How does a small protein hold on to a surface that is mostly grease, but edged with charge? That is the problem posed by this site on an SDR family oxidoreductase from Vagococcus fluvialis (the chain shown may be one domain of it). The binder is a minibinder of 79 residues. All the structures here are computed models, and each verdict on binding is also a calculation, drawn from how a structure prediction model rated the interface; nothing was measured, and whether any of these designs really binds is unknown.

Target sequence: MNVLIIGSTGFIGKEVVKQLADKDINLPLLVRNKEKAKHLQKFNKSKIQLITGDLTLPNLGLSFKDKEIALSCNSIIHCGGPMDITLTKEDAKTAFLNGAKHVADLAKVIHKKME

Starting binder sequence: MSFYLVIFDPVLEESPDGEAEDGLGGNRRLHVHATRFDYRLGRRVLDDRVVINMNNDAIGDRQAKAFVRKILSARPAFQ

Computed backbone of the complex, before any changes:
């Protein structure tokens, strides 16, 4: 079982990672900066894998290799983001919806493969 | 095996009528919607929502833990 986690460094995302780390589940974490997310691997170094991406970009900005890791997942949990505290409430909503669309595009590809 | 797309949509809100904290603002609440994508309907559907207290770390952490557990436990794939 492989579950792609997006937003894992956020308030909700950290809790999702903590609760799934003890399951028989591989957890690819999509992160902007691997060094800033390295502490999450302490919950299960053998199951937690960091892949570099950008929620604001099509295909989540993933390299070819990391996109294949994401496409191997059986589910996706998007825990929020992108987070920019300088945005108005309306601009933050727009940014979240745009990011959620990029996630949904990837999810559609996976869902179709699993059918 | 079922495919799930689960989306947590957290929105931080600050109430001007809430308790002040070092002059930085009032009552801080994180509104979290947990949604899933329903492929038969072709849209997101709301599973549940919670309002998390962001003024007290211990309470906020406990609320987040309980809400995440509730959402994940509803899905066999995450067991």
């Amino acid at each position: 079982m492989n579950v792609l986690i997006i937003g894992s460094t956020g308030f909700i995302g950290k809790e999702v990672v903590k609760q799934l780390a003890d399951k028989d589940i591989n957890l690819p974490l999509l992160v902007r900066n691997k060094e800033k997310a390295k502490h999450l691997q302490k919950f299960n170094k053998s199951k937690i894998q960091l892949i570099t991406g950008d929620l604001t970009l099509p295909n989540l900005g993933l390299s070819f290799k990391d996109k294949e890791i994401a496409l191997s997942c059986n589910s996706i949990i998007h825990c929020g983001g992108p987070m920019d505290i300088t945005l108005t409430k309306e601009d933050a909503k727009t940014a979240f919806l745009n990011g959620a669309k990029h996630v949904a595009d990837l999810a559609k590809v996976i869902h179709k493969k699993m059918e | 095996m079922s495919f799930y797309l689960v989306i947590f949509d957290p929105v931080l809100e600050e109430s001007p009528d809430g308790e002040a904290e070092d002059g930085l603002g009032g009552n801080r609440r994180l509104h979290v919607h947990a949604t899933r994508f329903d492929y038969r309907l072709g849209r997101r559907v709301l599973d549940d929502r919670v309002v998390i207290n962001m003024n007290n770390d211990a309470i906020g952490d406990r609320q987040a833990k309980a809400f995440v557990r509730k959402i994940l436990s509803a899905r066999p794939a995450f067991q």

The target offers an exposed strand, Ser75 to His78, flanked by helices. On one side lie Phe11, Ile12 and Val16; on the other, Ala107, Ile110 and Met114. Around this greasy ground sit polar and charged groups: Glu15, Gln19, Lys23, Lys108 and His111. The starting binder lays its own first strand alongside the target's, with backbone hydrogen bonds from Tyr4, Val6 and Phe8. Side chains from its other strands, its helix and its chain ends cover the flanks. Each step below changes the running best, which begins as the starting design.

Q: Ile7 sits in the binder's first strand, where its greasy side chain rests against the target's His78 and Phe96. What does Ile7Thr do?

A: The mutation is predicted to be helpful, and it becomes part of the running best. Thr7 makes only light contact with His78 and no longer reaches Phe96, so the contacts alone don't explain the gain. One inference is that a smaller, partly polar side chain is more at ease beside the polar ring of His78.

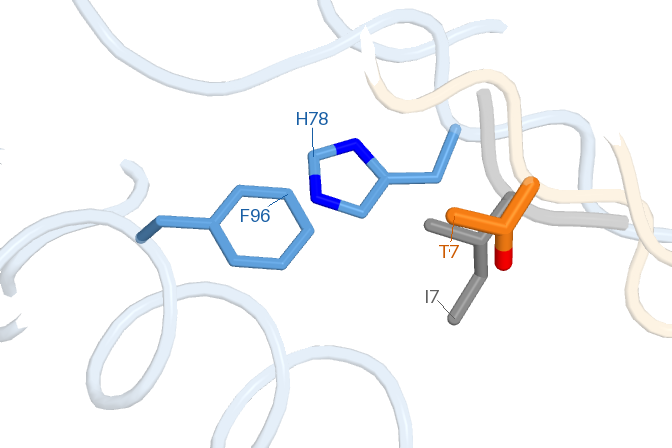
Ile7Thr in close-up, with the old side chain gray, the new one orange, and the target's His78 and Phe96 blue. Here and below, any dashes link polar atoms that lie close in one sampled model; some don't hold up in repeat predictions, and the text doesn't count them.

Q: Farther along the same strand, Pro10 lightly touches the target's Cys79 and Gly80. What follows from Pro10Ser?

A: Very little: the mutation is predicted to be harmless, and the running best stays as it was. Ser10 grazes Ile12 instead. With so little contact before or after, this side chain probably contributes little either way.

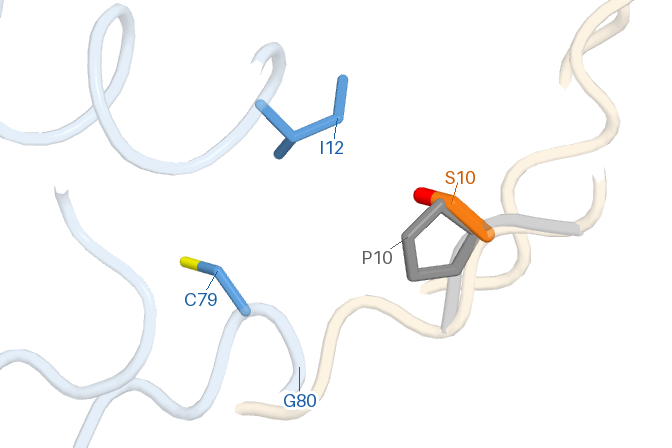
Pro10Ser beside the target's Ile12, Cys79 and Gly80.

Q: Position 7 now holds threonine, in light contact with His78. Would another small polar residue serve as well, as in Thr7Asn?

A: It is expected to hurt, so Thr7 stays. Asn7 does gain contact with Phe96, while at the binder's start Met1 takes over some of the ground that Phe3 had covered. A likely reason is that asparagine's amide is more polar than threonine's side chain and gains little from lying against an aromatic ring.

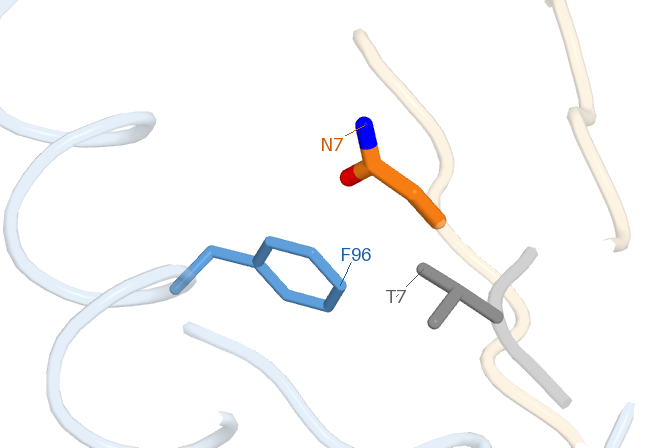
Thr7Asn, with the old binder laid onto the new pose, near the target's Phe96.

Q: Phe3, in the loop before the first strand, covers a broad patch of the target: Asn74, Ser75, Ile76, Ala107, Ile110 and Met114. Can a flexible side chain replace the flat ring, as in Phe3Met?

A: Predicted binding is essentially unchanged, and the mutation isn't carried forward. Met3 covers nearly the same patch, reaching His111 rather than Met114. Both side chains are large and hydrophobic, which probably explains the even trade.

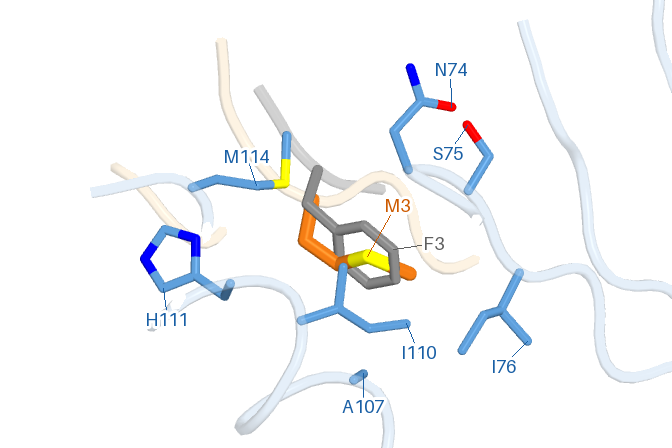
Phe3Met over the target's Asn74, Ser75, Ile76, Ala107, Ile110, His111 and Met114.

Q: Three residues change together in Met1Val/Arg40Lys/Ala77Leu. Met1 brushes the target's Met114, Arg40 brushes His111, and Ala77, near the end of the chain, rests on the target's Met1. How does the set fare?

A: It is computed to be neutral, and the running best is kept. Val1 and Lys40 touch what their predecessors touched, and Leu77 makes light contact with Met1, Ser75 and Ile77, while Arg75 loses a hydrogen bond to Ser75. The swaps keep the character of each side chain, greasy for greasy and positive for positive, which fits the flat result.

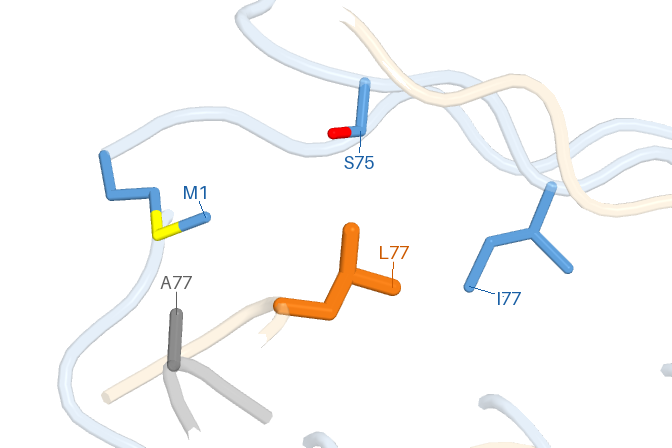
Ala77Leu, from the triple mutant, near the target's Met1, Ser75 and Ile77.

Q: Another triple, Leu5Phe/Arg69Met/Leu72Met, touches the strand and the helix. Leu5 lies on the target's Ile76, Arg69 offers a backbone hydrogen bond to Gln19, and Leu72 rests on Leu20. What happens?

A: The set is predicted to be harmless but no improvement, so it is set aside. Phe5 spreads onto Val103, Ala104 and Ala107, and Met72 adds Ile77. Met69 keeps the bond to Gln19, as expected of a bond made by the backbone. Against these gains, Val6 loses its contact with Ile77 and Arg75 its bond to Ser75, and the losses may offset the extra greasy contact.

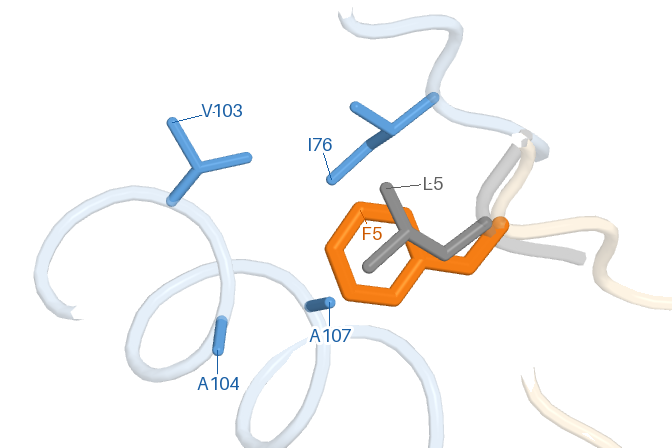
Leu5Phe, from the triple mutant, against the target's Ile76, Val103, Ala104 and Ala107.

Q: Leu30, in the second strand, covers the target's Phe11. How much depends on it, if Leu30Ala trims it back?

A: Predicted binding is about the same, and Leu30 stays in the running best. Ala30 has no lasting contact with the target, and the whole pose shifts, with Met1 replacing Phe3 on Ser75, Ile76 and Ala107. Other binder residues, Ile52 and Met54 among them, also lie on Phe11, which may be why the loss is tolerated.

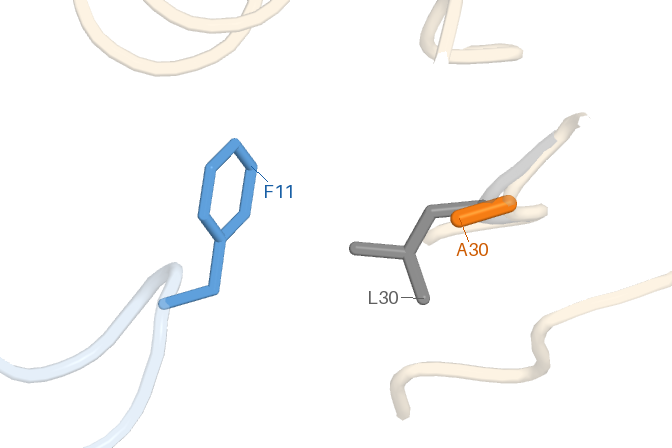
Leu30Ala near the target's Phe11.

Q: Next comes Arg40Val/Lys65Arg/Arg69Glu. Arg40 brushes His111; Lys65 lies against Glu15 and, like Arg69, gives a backbone hydrogen bond to Gln19. Does the new pattern of charge suit the target?

A: The trio is expected to be a weaker binder and isn't adopted. Yet the listed contacts are all retained, so they don't explain the drop. One possibility is that Glu69 puts a negative charge in the neighborhood of the target's Glu15, but the three mutations can't be told apart here.

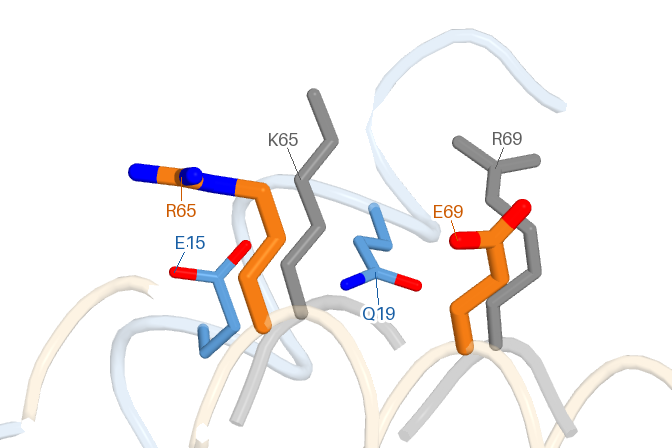
Lys65Arg and Arg69Glu, from the triple mutant, near the target's Glu15 and Gln19.

Q: Val6 pairs with the target strand through backbone bonds to Ile76 and His78 and rests on Ile77; Val32 sits on Ile12; Arg40 brushes His111. What becomes of Val6Tyr/Val32Asp/Arg40Ser?

A: The set is computed to be highly unfavorable, and the running best stands. The model can no longer settle on where the binder sits, so there are no new contacts to trust. A charged aspartate facing greasy Ile12 is a plausible culprit, though the bulky Tyr6 could be to blame as well.

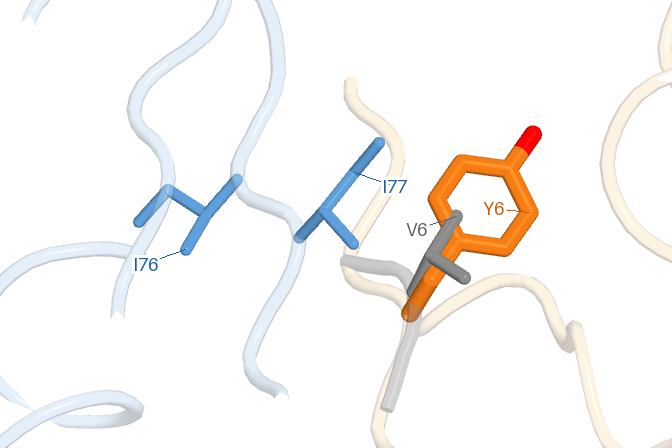
Val6Tyr, from the triple mutant, at the target's Ile76 and Ile77.

Q: Near the end of the chain, Phe78 nestles among the target's Met1, Val3, Leu20 and Ile77. What if it becomes methionine, in Phe78Met?

A: Surprisingly little: the mutation is predicted to be harmless, and Phe78 is retained. Met78 has no steady contact with the target, and nearby Arg75 and Ala77 lose theirs. Those losses would suggest a penalty, so the contacts don't account for the result.

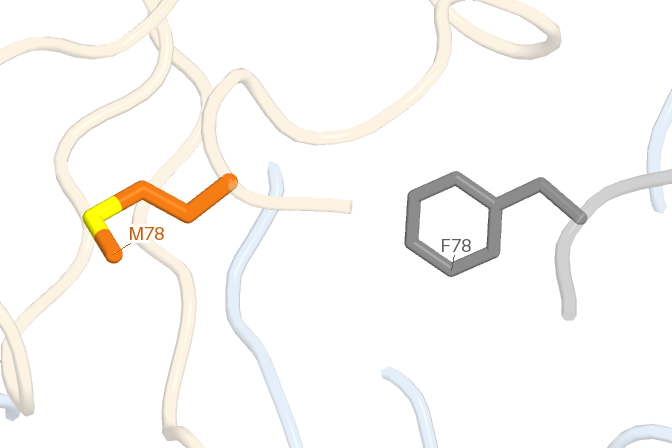
Phe78Met, with the old binder laid onto the new pose; no target residue is close enough to be drawn.

Q: Tyr39, in a loop, rests on the target's Ala107 and His111. Does it need its ring, or will Tyr39Met do?

A: Methionine is expected neither to help nor to hurt, and the running best doesn't change. Met39 keeps both contacts, adds Lys108, and gains a backbone hydrogen bond to His111. A long, flexible, greasy side chain seems able to cover this spot about as well as an aromatic one.

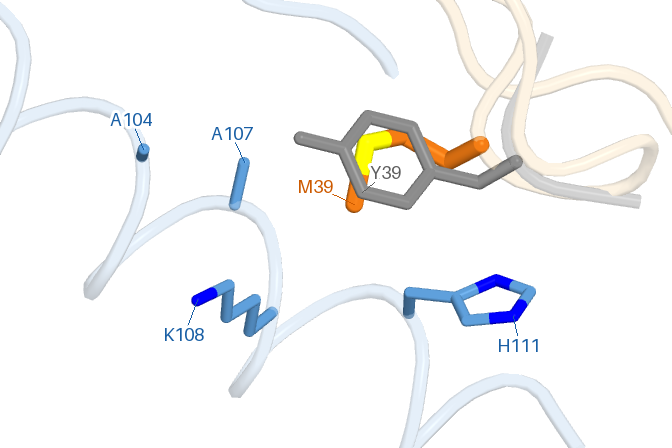
Tyr39Met with the target's Ala104, Ala107, Lys108 and His111.

Q: Phe3Leu/Tyr39Phe/Lys65Glu revisits three positions: Phe3 on its broad patch around Ile76 and Ile110, Tyr39 on Ala107 and His111, and Lys65 against Glu15. How does the combination do?

A: Predicted binding barely moves, and the set isn't kept. Leu3 covers a smaller area, on Ile76, Ala104 and Ala107, while Phe39 adds Lys108. Glu65 brings a negative charge up to Glu15, normally a poor pairing, but no clear penalty appears for the set. Any cost may be small or masked by the other changes.

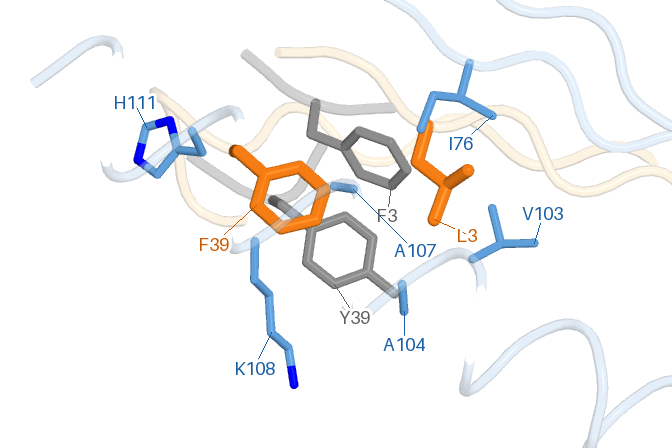
Phe3Leu and Tyr39Phe, with the old binder laid onto the new pose, near the target's Ile76, Val103, Ala104, Ala107, Lys108 and His111.

Q: Phe8 fills a pocket of the target's Ile12, Val16, Ile77 and Cys79, and its backbone bonds to His78 and Gly80. Arg75 hydrogen-bonds to Ser75, and Ala77 rests on Met1. What does Phe8Lys/Arg75Glu/Ala77Leu bring?

A: The triple is predicted to be harmful, so Phe8 and its companions remain. Lys8 still lies on Ile12, and its side chain hydrogen-bonds to the backbone of Cys79, but the rest of the pocket is lost. Glu75 finds no steady partner. Placing a charge among greasy residues is a likely cost, though Arg75Glu may share the blame.

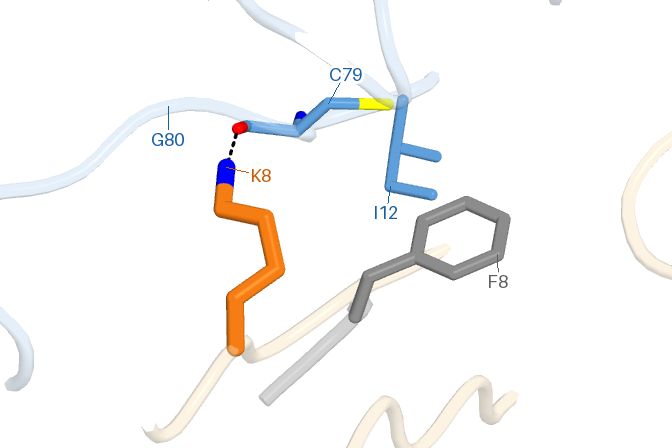
Phe8Lys, from the triple mutant, with the old binder laid onto the new pose, near the target's Ile12, Cys79 and Gly80.

Q: Phe8Asn tests that same pocket by itself, swapping the aromatic ring over Ile12, Val16, Ile77 and Cys79 for a short amide. What is the effect?

A: Predicted binding is far weaker, and Phe8 stays. Asn8 makes no steady contact with the target, the backbone bonds at this position vanish, and the pose shifts. Since this is a single mutation, the loss can be laid to position 8. A small polar side chain probably can't replace the greasy surface that phenylalanine buries.

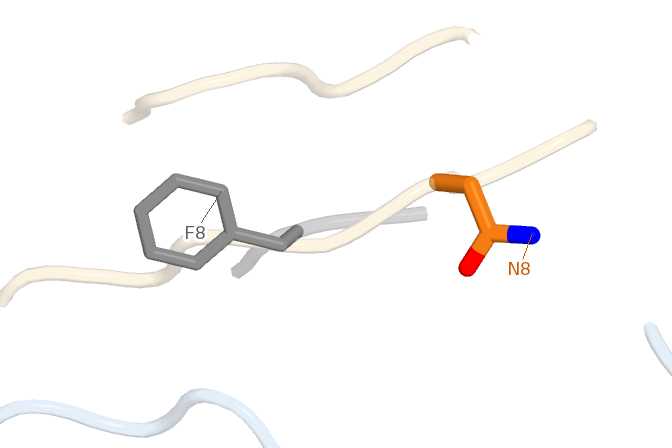
Phe8Asn, with the old binder laid onto the new pose; no target residue is close enough to be drawn.

Q: Phe3Met/Pro10Ser/Phe37Asp joins two mutations already seen alone to a new one. Phe3 covers its broad patch, Pro10 grazes Cys79 and Gly80, and Phe37, in the second strand, has no steady contact with the target. What does the combination do?

A: It is expected to be a stronger binder, and all three mutations enter the running best. Met3 now spans Ser75, Ile76, Ala107, Ile110, His111 and Met114, and Tyr39 gains Lys108 and a backbone bond to His111. Asp37 still touches nothing on the target. As Phe3Met and Pro10Ser were each neutral alone, the gain may come from Phe37Asp or from the combination; nothing here separates the two.

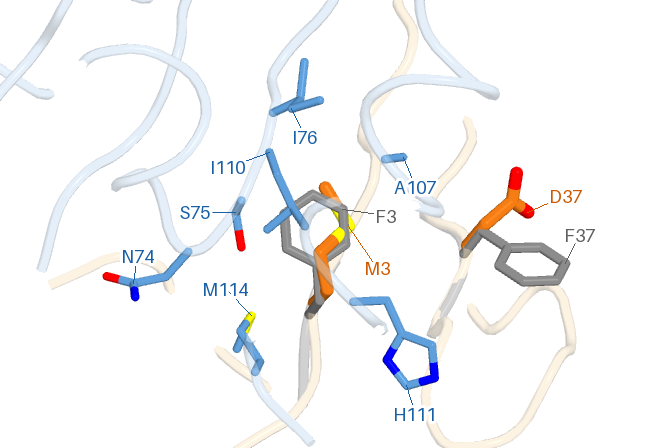
Phe3Met and Phe37Asp, from the triple mutant, with the target's Asn74, Ser75, Ile76, Ala107, Ile110, His111 and Met114.

Q: Met1Tyr/Val32Lys/Leu72Tyr changes three greasy contacts. Met1 lies on the target's Asn74 and Met114, Val32 on Ile12, and Leu72 on Leu20. Can the interface absorb all three?

A: The set is computed to be very unfavorable, and the running best is unchanged. The model again finds no placement it trusts. Lysine at position 32 would set a charge against Ile12, a reasonable suspect, but the two new tyrosines can't be cleared.

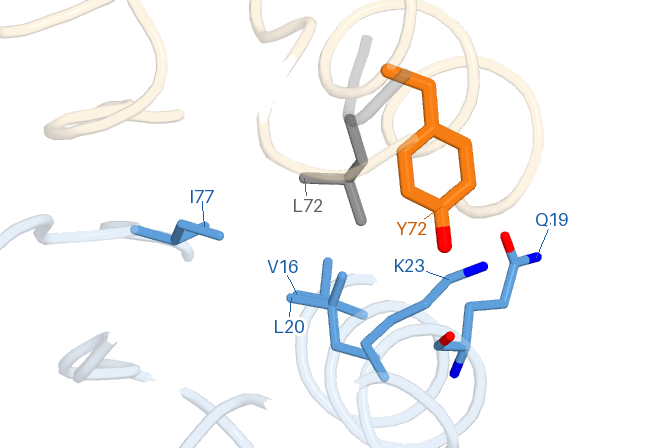
Leu72Tyr, from the triple mutant, near the target's Val16, Gln19, Leu20, Lys23 and Ile77.

Q: Gly60, in the helix, only just meets the target's Phe11. Would a large aromatic ring make more of that neighbor, as in Gly60Trp?

A: The mutation is expected to hurt, and Gly60 stays. Trp60 does lie on Phe11, but Ile52 loses its own contact there and Tyr4 its backbone bond to Ser75. The likely trouble is size: the new ring appears to displace contacts that were already working.

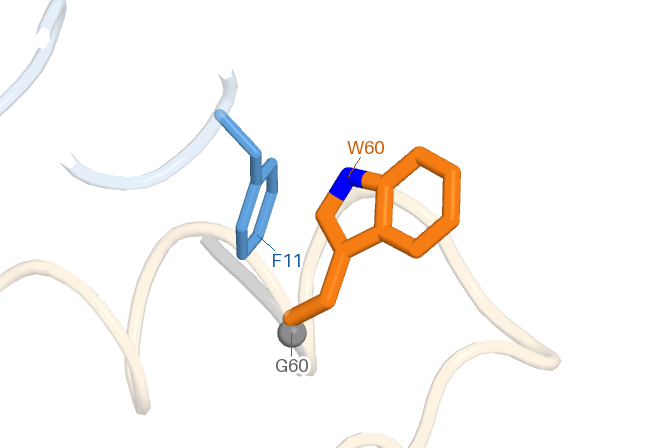
Gly60Trp at the target's Phe11.

Q: Gln79, the binder's last residue, makes light contact with the target's Met1, Lys23, Asp24 and Ile25. What does a positive charge do here, in Gln79Lys?

A: Predicted binding is much weaker, and Gln79 is kept. Lys79 has only a faint contact with Lys23, and Tyr39 loses its backbone bond to His111. Two positive charges near each other repel, which may account for part of the drop, though its size is more than these light contacts would suggest.

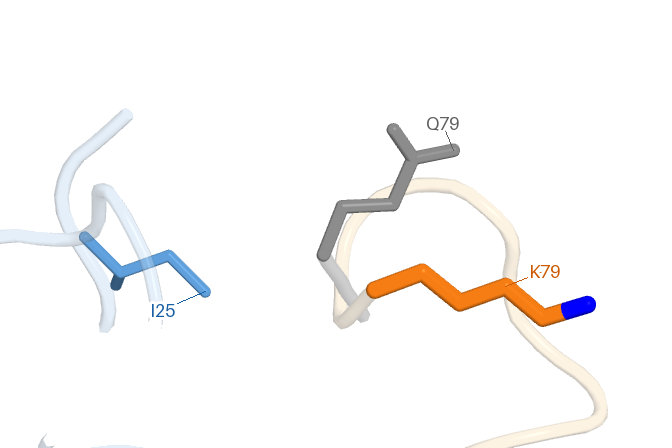
Gln79Lys near the target's Ile25.

Q: Phe8Leu/Arg69Tyr/Leu72Met returns to the pocket around Ile12 with a different greasy residue. Phe8 also touches Val16, Ile77 and Cys79, Arg69 bonds to Gln19 through its backbone, and Leu72 lies on Leu20. Does the set hold up?

A: It is predicted to be harmless, with no gain to carry forward. Leu8 keeps Ile12, Cys79 and the backbone bonds to His78, but gives up Val16 and Ile77. Tyr69 keeps its backbone bond, and Met72 adds Ile77. Leucine is smaller than phenylalanine but still hydrophobic, which probably lets it serve here.

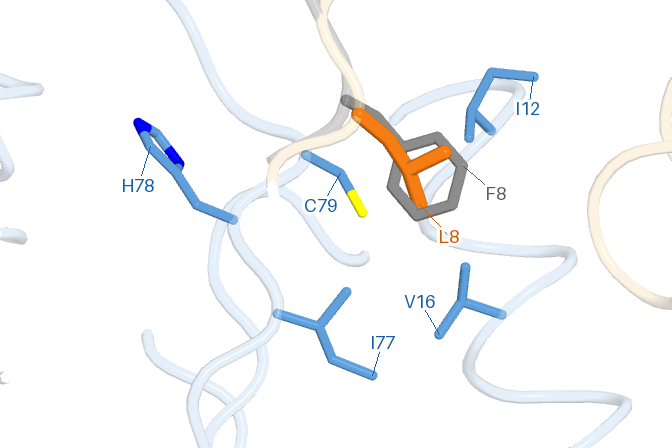
Phe8Leu, from the triple mutant, among the target's Ile12, Val16, Ile77, His78 and Cys79.

The best design overall is therefore the starting binder with Phe3Met, Ile7Thr, Pro10Ser and Phe37Asp. It is predicted to be a far stronger binder than the start, and its modelled interface is confident.

Final binder sequence: MSMYLVTFDSVLEESPDGEAEDGLGGNRRLHVHATRDDYRLGRRVLDDRVVINMNNDAIGDRQAKAFVRKILSARPAFQ

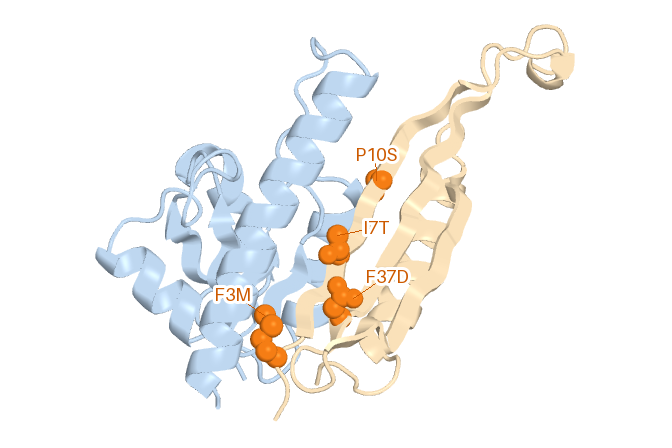
The whole final complex, target pale blue and binder pale orange, with the side chains that differ from the start as orange spheres.

What does this target want from a binder? The predictions favor a strand laid along Ser75 to His78, with greasy side chains reaching down on both sides. Position 8 matters most clearly. It wants a sizable hydrophobic residue: phenylalanine serves, leucine is tolerated within a set, and asparagine alone is costly. Position 3 also wants a large greasy side chain, but is less particular about which. At position 7, beside His78, threonine is favored over both isoleucine and asparagine.

On the flank, position 32 faces Ile12 and is best left hydrophobic; both sets that put a charge there fail badly, though neither proves that position 32 is the cause. Positions 39 and 72 accept methionine, and trimming position 30 or changing position 78 to methionine costs little in the predictions. Position 65 shows no simple charge rule, since a set that places glutamate near Glu15 comes out even.

The things to avoid are polar or charged groups in the pocket at position 8, a bulky ring at position 60, and a positive charge at position 79 near Lys23. Finally, more contact isn't always better: Ile7Thr gives some up and is still predicted to help, while Gly60Trp adds some and is predicted to harm.